Mutations in a nanobody designed against an AbrB family regulator

The target is an AbrB family transcriptional regulator from Syntrophoarchaeum, possibly a single domain of it. The site spans strands, helices and loops, and mixes hydrophobic with charged side chains. All structures and binding effects described here are computed, not measured.

Target sequence: MIEINRVITKKILEGGKITIPKDIIVRFNIKPNDKLKCETKGHTFIKPVIANNRITIPIEIREILKLKKGDRTDITIISKIEDFDVNLAGLMRSEKKGRKKNKQL

Starting nanobody (VHH): EVQLVESGGGLVQAGGSLGLSCSASGLSDGSLLMGWYRQAPGKQREFVARIGWRDRTNYADTVKGRFTISRDNAKNTVYLQMNSLKPEDTAVYYCSSLSYTLREYWGQGTLVTVSS

This is the structural model for those sequences.
């Protein structure tokens, strides 16, 4: 994982796409199919870099935030995920907190 | 609404084979990662296998060489082929998904019993 921690303001294109600034692409050696961890207005997501140095804001987030083509939004590019195992630390936390306390097999 | 539905569980003799599947619905963006976990009676849930970016796979040491995870991205479905089954593989097998918004979803589980 390579930390980036850059806030950008971008216009949302067709299909929920945004263009990553070239200075960030060059500085962090971002290539097609690299995955970026991003955040916008409290919603975190991971998406691959696609053609034309773009990433897609997930449909789920765009629906919650009512984001449409032409809107401008702030996006924090948090990190580049190079060797991907979003290991299941979150799943382990869910099991510690959640309904799994009552499981007896 | 997101739903994960496992199928394929059952009773099998030691040395036998069994295939599990898990279909995910309600994920408009699909799944970033899908996997299988299992829980034997009296034990904590343990990782079995997962498949993620570019179909990269990971396996628990206890199942390597015997189990194979695969997926059909068009159907948002993950499969677990279990070969050379042992009594210690007896457990409830859970499908899991990590969405692109880093939300975790779980199926209800399917029981696999391996008899001697």
């Amino acid at each position: 994982m390579i930390e980036i921690n850059r806030v950008i303001t971008k216009k949302i294109l067709e299909g929920g796409k945004i263009t990553i600034p070239k200075d960030i692409i060059v500085r962090f050696n971002i290539k097609p199919n690299d995955k970026l961890k991003c955040e916008t207005k409290g919603h975190t997501f991971i998406k691959p870099v696609i053609a034309n140095n773009r990433i897609t804001i997930p449909i789920e987030i765009r629906e919650i935030l009512k984001l449409k083509k032409g809107d401008r939004t702030d996006i924090t590019i948090i990190s580049k995920i190079e060797d991907f195992d979003v290991n299941l630390a979150g799943l382990m936390r869910s099991e510690k907190k959640g309904r799994k306390k009552n499981k007896q097999l | 609404e997101v739903q994960l539905v496992e199928s394929g569980g059952g009773l099998v003799q030691a040395g036998g084979s069994l295939g599990l599947s898990c279909s995910a619905s309600g994920l408009s963006d699909g799944s970033l990662l899908m996997g299988w976990y299992r829980q034997a009676p009296g034990k904590q849930r343990e990782f079995v296998a997962r498949i993620g970016w570019r179909d990269r796979t990971n396996y628990a040491d206890t199942v390597k060489g015997r189990f194979t995870i695969s997926r059909d991205n068009a159907k948002n479905t993950v499969y677990l082929q279990m070969n050379s089954l042992k009594p210690e593989d007896t457990a409830v097998y859970y499908c899991s998904s990590l969405s692109y918004t880093l939300r975790e979803y779980w199926g209800q589980g399917t029981l696999v019993t391996v008899s001697s």

Residues are numbered sequentially along each chain, not by an antibody scheme. Target residues are labelled as such; all others belong to the nanobody. Each mutant is made from, and compared with, the best design so far, called the working design.

(1) N58R alters a CDR2 residue that only grazes target D85. Predicted binding is essentially unchanged, and the mutation is not kept. R58 forms a salt bridge with target D85, but R56 now lies near the like-charged target K35, which may offset it.

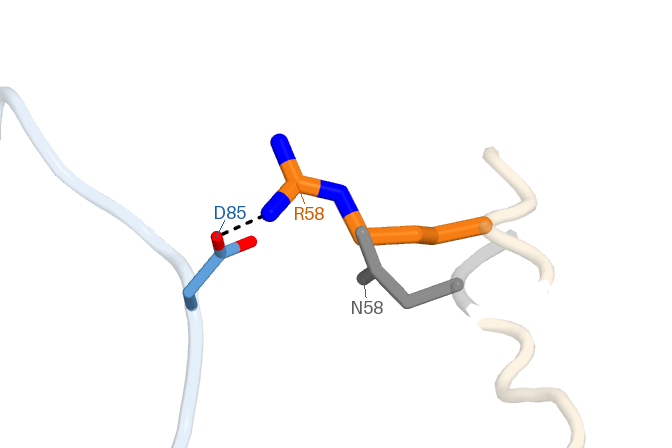
N58R beside target D85, with the old side chain gray, the new one orange and target residues blue. These views use one predicted model apiece and draw its polar contacts as dashes; the text counts only contacts that most of the models share.

(2) S28D replaces a CDR1 serine that rests against target I59. The mutant underperforms in silico and is dropped. It has no reliable pose; a carboxylate may be poorly suited to this hydrophobic neighbor.

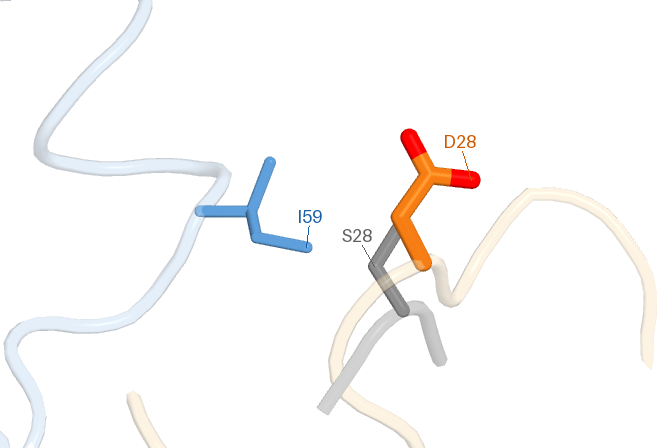
S28D with target I59.

(3) L98M changes a CDR3 leucine with no consistent target contact. The modelled interface is about as good as before, so L98 stays. Methionine reaches target L91 in a shifted pose, without evident benefit.

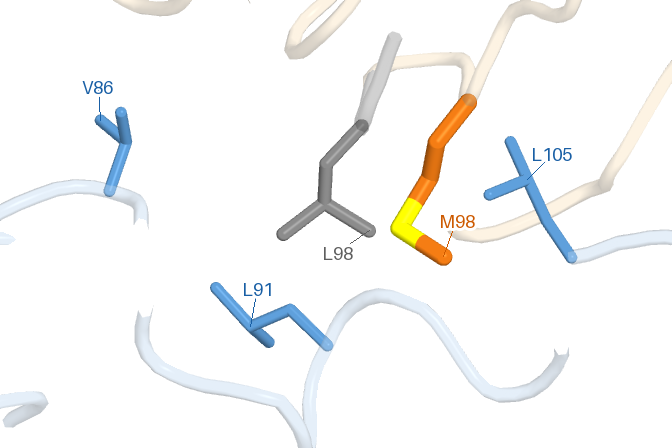
L98M with target V86, L91 and L105.

(4) D29N alters a CDR1 aspartate that lies against target P58 and I59 and hydrogen-bonds to the backbone of target I59 and E60. Predicted binding is much weaker, and D29 is retained. No dependable pose emerges. Because asparagine is nearly the same size, the charge probably matters: backbone NH groups at the start of a helix favor a carboxylate.

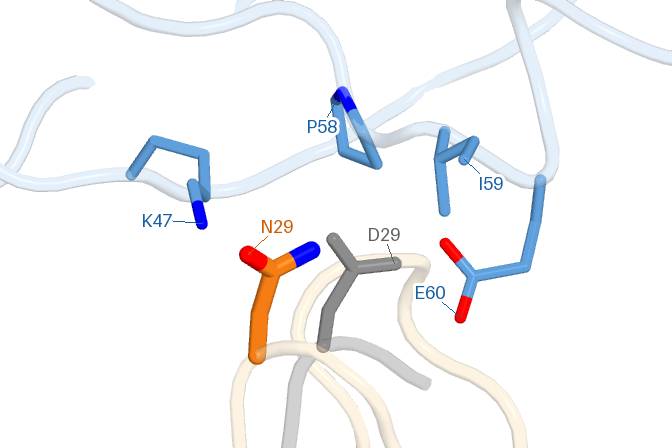
D29N with target K47, P58, I59 and E60.

(5) L102I changes the CDR3 leucine that contacts target I46. The mutant performs on a par with the working design in silico and is not adopted. In a shifted pose, isoleucine touches target T44, F45 and I46, and W53 gains a hydrogen bond to target N33. Either branched hydrophobic side chain seems to suit this strand.

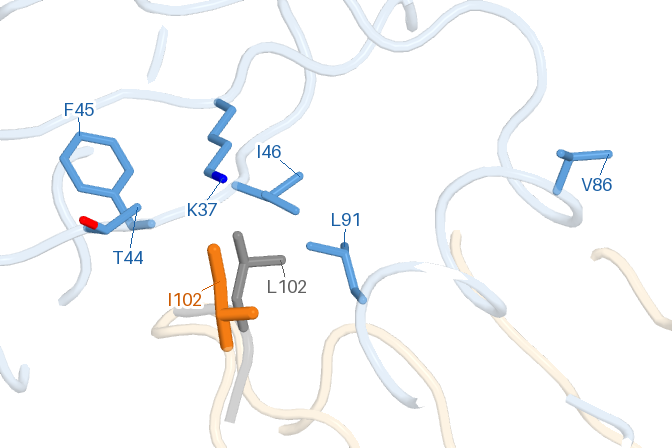
L102I with target T44, F45, I46 and nearby residues.

(6) D29P, L32R and Y100W are combined. D29 binds the target helix start, L32 in CDR1 contacts target K35, I46 and F84, and Y100 in CDR3 lies against target K47 while pairing backbones with target I46. The modelled interface deteriorates sharply, and none is kept. The pose is unresolved. Losing the D29 carboxylate could suffice, leaving the other mutations unjudged.

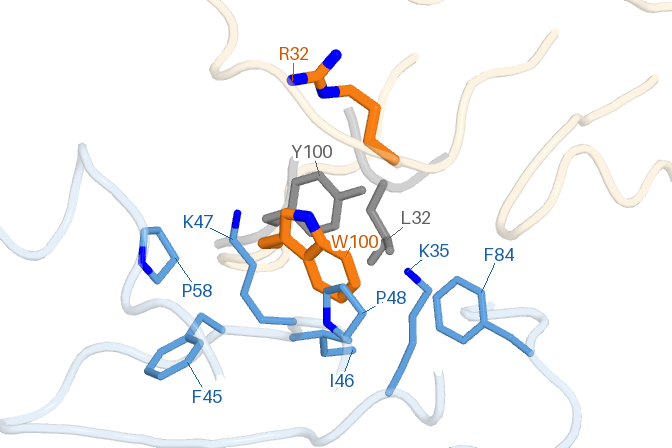
Y100W and L32R laid onto the earlier design's pose, with target K35, I46, K47 and F84.

(7) R54L, S96T and L98S affect a CDR2 arginine that brushes target N33 and two CDR3 residues without stable target contacts. This mutant underperforms badly in silico and is discarded. No credible pose is found, and the original contacts do not explain the loss.

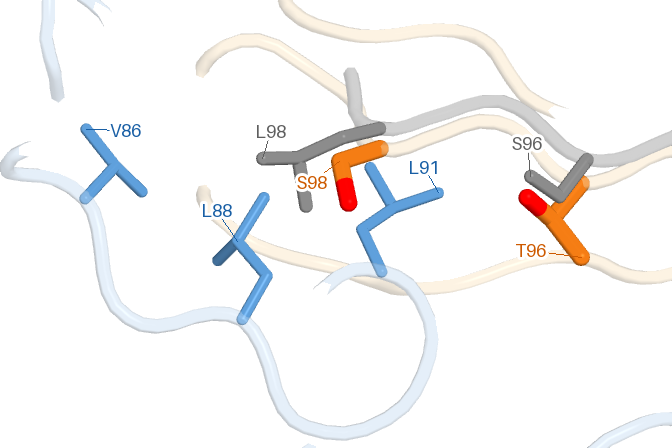
L98S and S96T with target V86, L88 and L91.

(8) R56N, T101Y and E104F come together. R56 in CDR2 skims target D83 and F84; in CDR3, T101 contacts target P58 and I61 and hydrogen-bonds to target E60, while E104 grazes target L91. Predicted binding is weaker, so the working design stands. N56 hydrogen-bonds to target D83, F104 meets target L91, and Y101 lies against target E60 and I61 without the threonine's hydrogen bond. The pose shifts, costing S28 its contact and D29 part of its hold. The bulky tyrosine may displace CDR1, but its effect is not isolated.

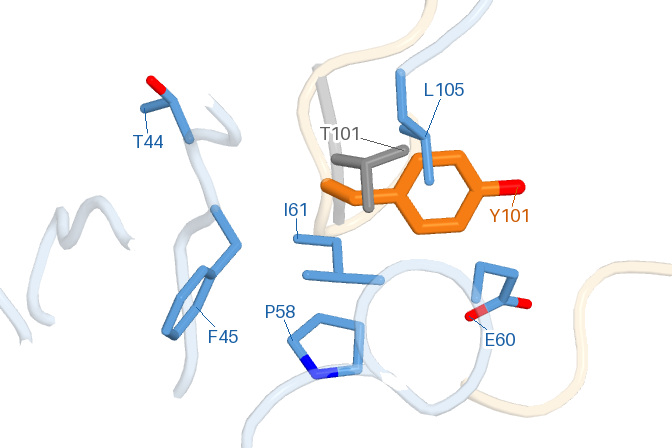
T101Y with target P58, E60, I61 and nearby residues.

(9) W53E, R54N and N58R all lie in CDR2, where W53 rests on target K35, and R54 and N58 lightly touch target N33 and D85, respectively. The modelled interface improves, and this mutant becomes the working design. In a shifted pose, E53 still contacts target K35, N54 has no consistent partner, and R58 only grazes target D85. Adding an acid and removing an arginine near the target lysine plausibly improves the charge match. N58R was neutral alone, but the individual contributions here remain unknown.

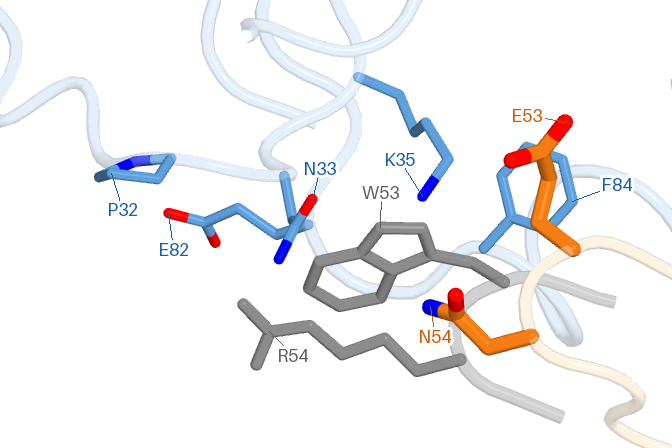
W53E and R54N with target N33, K35 and nearby residues.

(10) R103Y replaces the CDR3 arginine that forms a salt bridge with target E60. Predicted binding weakens, and R103 is kept. The pose shifts and tyrosine lies against target R99 and K100 instead, apparently a poor exchange for the charge pair.

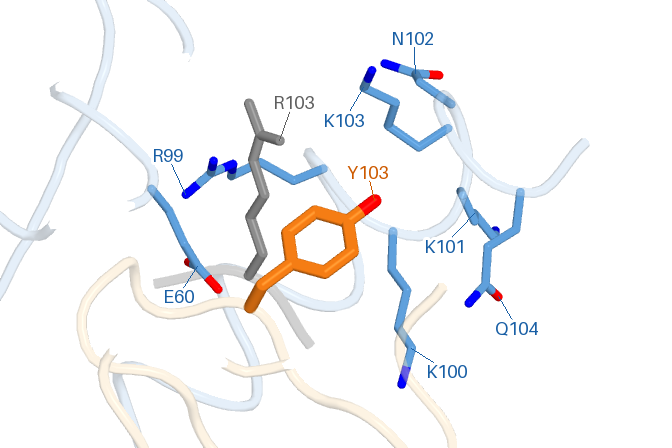
R103Y with target E60, R99, K100 and nearby residues.

(11) D29T, L102I and Y105W change the aspartate at the target helix, the leucine on target I46, and a CDR3 tyrosine with no regular contact. The mutant falls far short of the working design in silico and is set aside. It lacks a trustworthy pose. L102I was tolerated earlier, so D29T is the likelier cause, though Y105W may contribute.

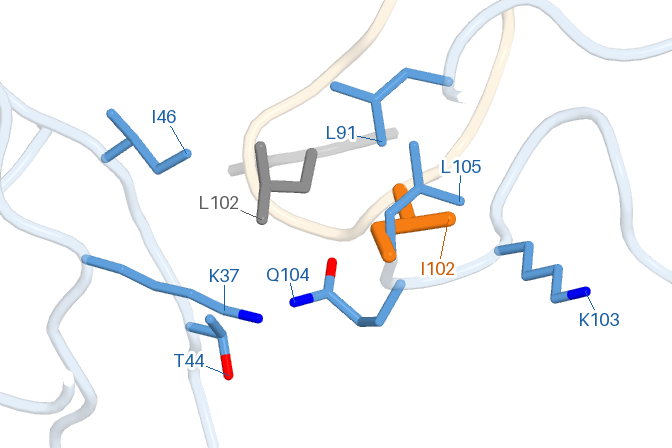
L102I laid onto the earlier design's pose, with target K37, T44, I46 and L91.

(12) D29S, S96G and Y100F alter the same aspartate, a serine now grazing target M92, and the tyrosine beside target I46 and K47. Predicted binding is far weaker, and all three are rejected. No clear pose results. Loss of the D29 carboxylate is again a plausible cause, although the mutations cannot be separated.

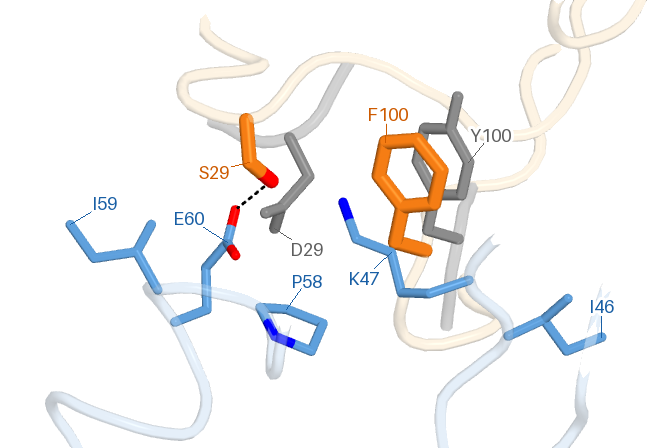
Y100F and D29S with target I46, K47, P58, I59 and E60.

(13) L102N puts an amide in place of the leucine on target I46. The modelled interface deteriorates severely, so L102 remains. The mutant has no convincing pose. Given that isoleucine is tolerated, the position appears to need a hydrophobic side chain.

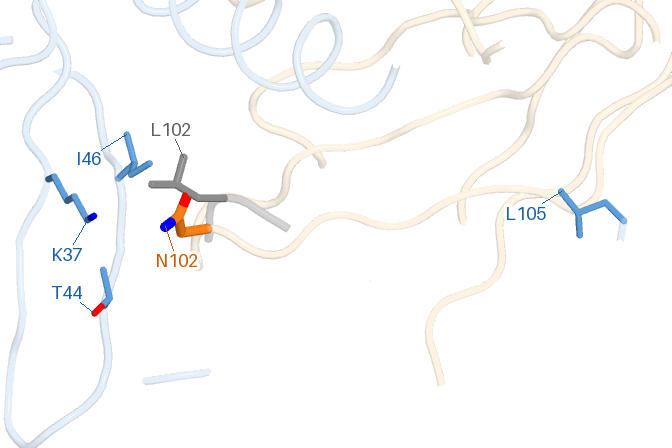
L102N with target K37, T44, I46 and L105.

(14) S28L, Y100D and R103S replace residues that contact target I59, target I46 and K47, and target E60, respectively. In silico the mutant underperforms by a wide margin and is not kept. Its pose is undetermined. Removing the R103 salt bridge probably contributes, but the other mutations could also matter.

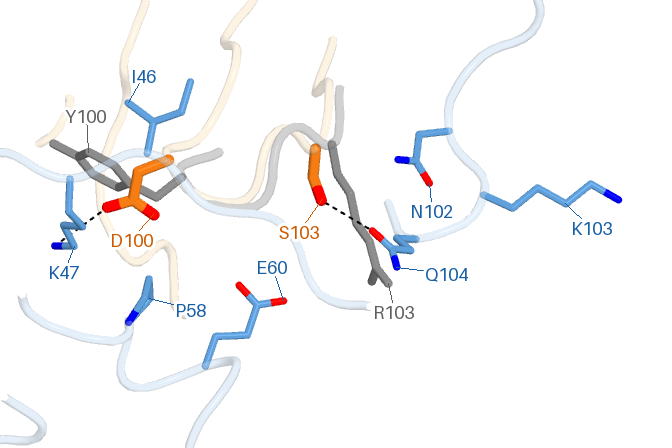
Y100D and R103S with target I46, K47, E60 and nearby residues.

(15) R58S, Y100W and L102G change an arginine that brushes target D85 and the two CDR3 residues at target I46. Much weaker predicted binding leaves the working design in place. No reliable pose is obtained. Glycine removes the hydrophobic side chain at 102, which may be enough to explain the result.

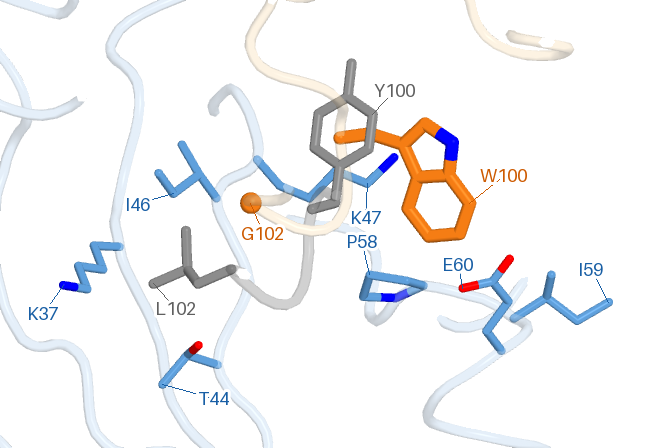
Y100W and L102G with target T44, I46, K47 and nearby residues.

(16) L33F enlarges a CDR1 leucine that contacts target M92 in the working design. The modelled interface deteriorates, and L33 is retained. Phenylalanine reaches target L88 as well as M92, and E53 gains a salt bridge with target K35. However, the pose shifts and S28 leaves target I59, suggesting that the ring disturbs the fit of CDR1.

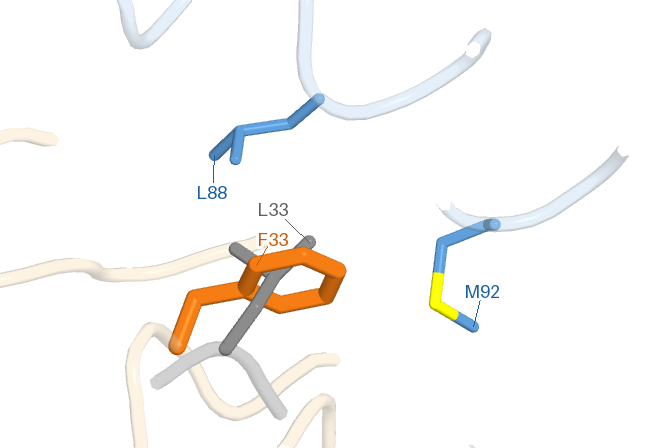
L33F with target L88 and M92.

(17) L32Y replaces the CDR1 leucine lying against target I46 and F84. The mutant outperforms the working design in silico and succeeds it. Tyrosine keeps the contact with target I46 and hydrogen-bonds to target D83, while a pose shift brings R50 and R56 onto target F84. A hydrophobic ring with a polar tip probably suits this boundary between nonpolar and acidic residues.

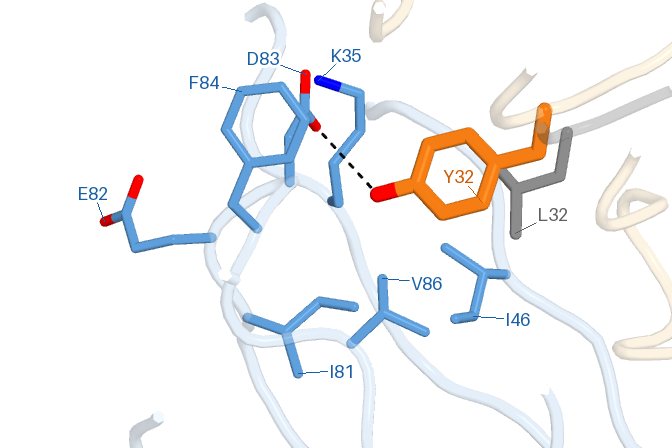
L32Y with target I46, D83, F84 and nearby residues.

(18) D29E lengthens the aspartate that binds the backbone of target I59 and E60, close to the like-charged side chain of the latter. Predicted binding is far weaker, and D29 stays. Glutamate gains a salt bridge with target K47, but the pose shifts, the hydrogen bond to the target E60 backbone is lost, and S28 leaves target I59. Charge alone seems insufficient; the short reach of aspartate probably matters too.

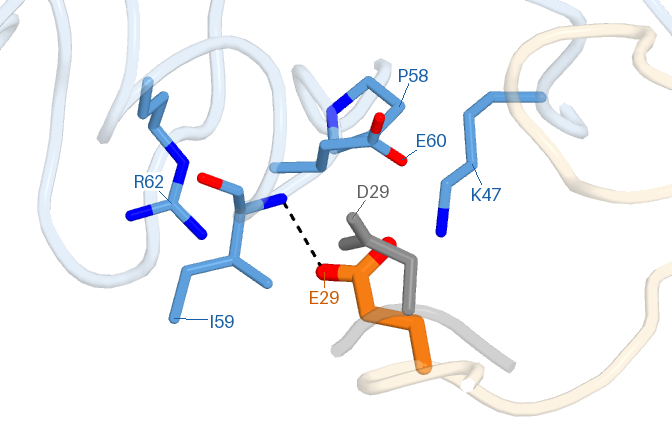
D29E with target K47, P58, I59, E60 and R62.

The best design overall is mutant 17, which carries L32Y, W53E, R54N and N58R. It far outperforms the starting nanobody in silico, although its predicted interface is only moderately confident.

Final sequence: EVQLVESGGGLVQAGGSLGLSCSASGLSDGSYLMGWYRQAPGKQREFVARIGENDRTRYADTVKGRFTISRDNAKNTVYLQMNSLKPEDTAVYYCSSLSYTLREYWGQGTLVTVSS

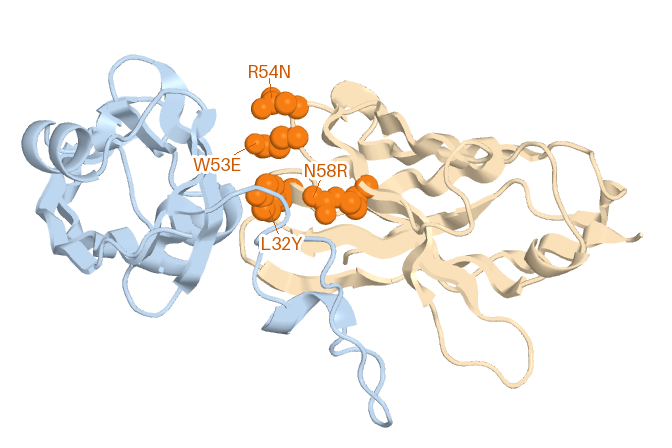
The final complex, with the target pale blue, the nanobody pale orange and side chains that differ from the start as orange spheres.

The predictions favor a binder that holds both the target helix beginning at I59 and the target strand containing I46. At the helix, they favor aspartate at 29, serine at 28 against target I59, and threonine at 101 and arginine at 103 to engage target E60. At the strand, they favor leucine or isoleucine at 102 and tyrosine at 32, which also reaches target D83. Y100 pairs its backbone with target I46, but is never mutated alone, so its side-chain requirement is uncertain. In CDR2, the favored combination includes E53, which forms a salt bridge with target K35 in the final model.

The predictions disfavor a neutral or longer replacement for D29, aspartate at 28, a polar residue at 102, phenylalanine at 33 and loss of the positive charge at 103. New contacts do not reliably strengthen predicted binding, particularly when they come at the expense of the CDR1 hold on target I59 and E60.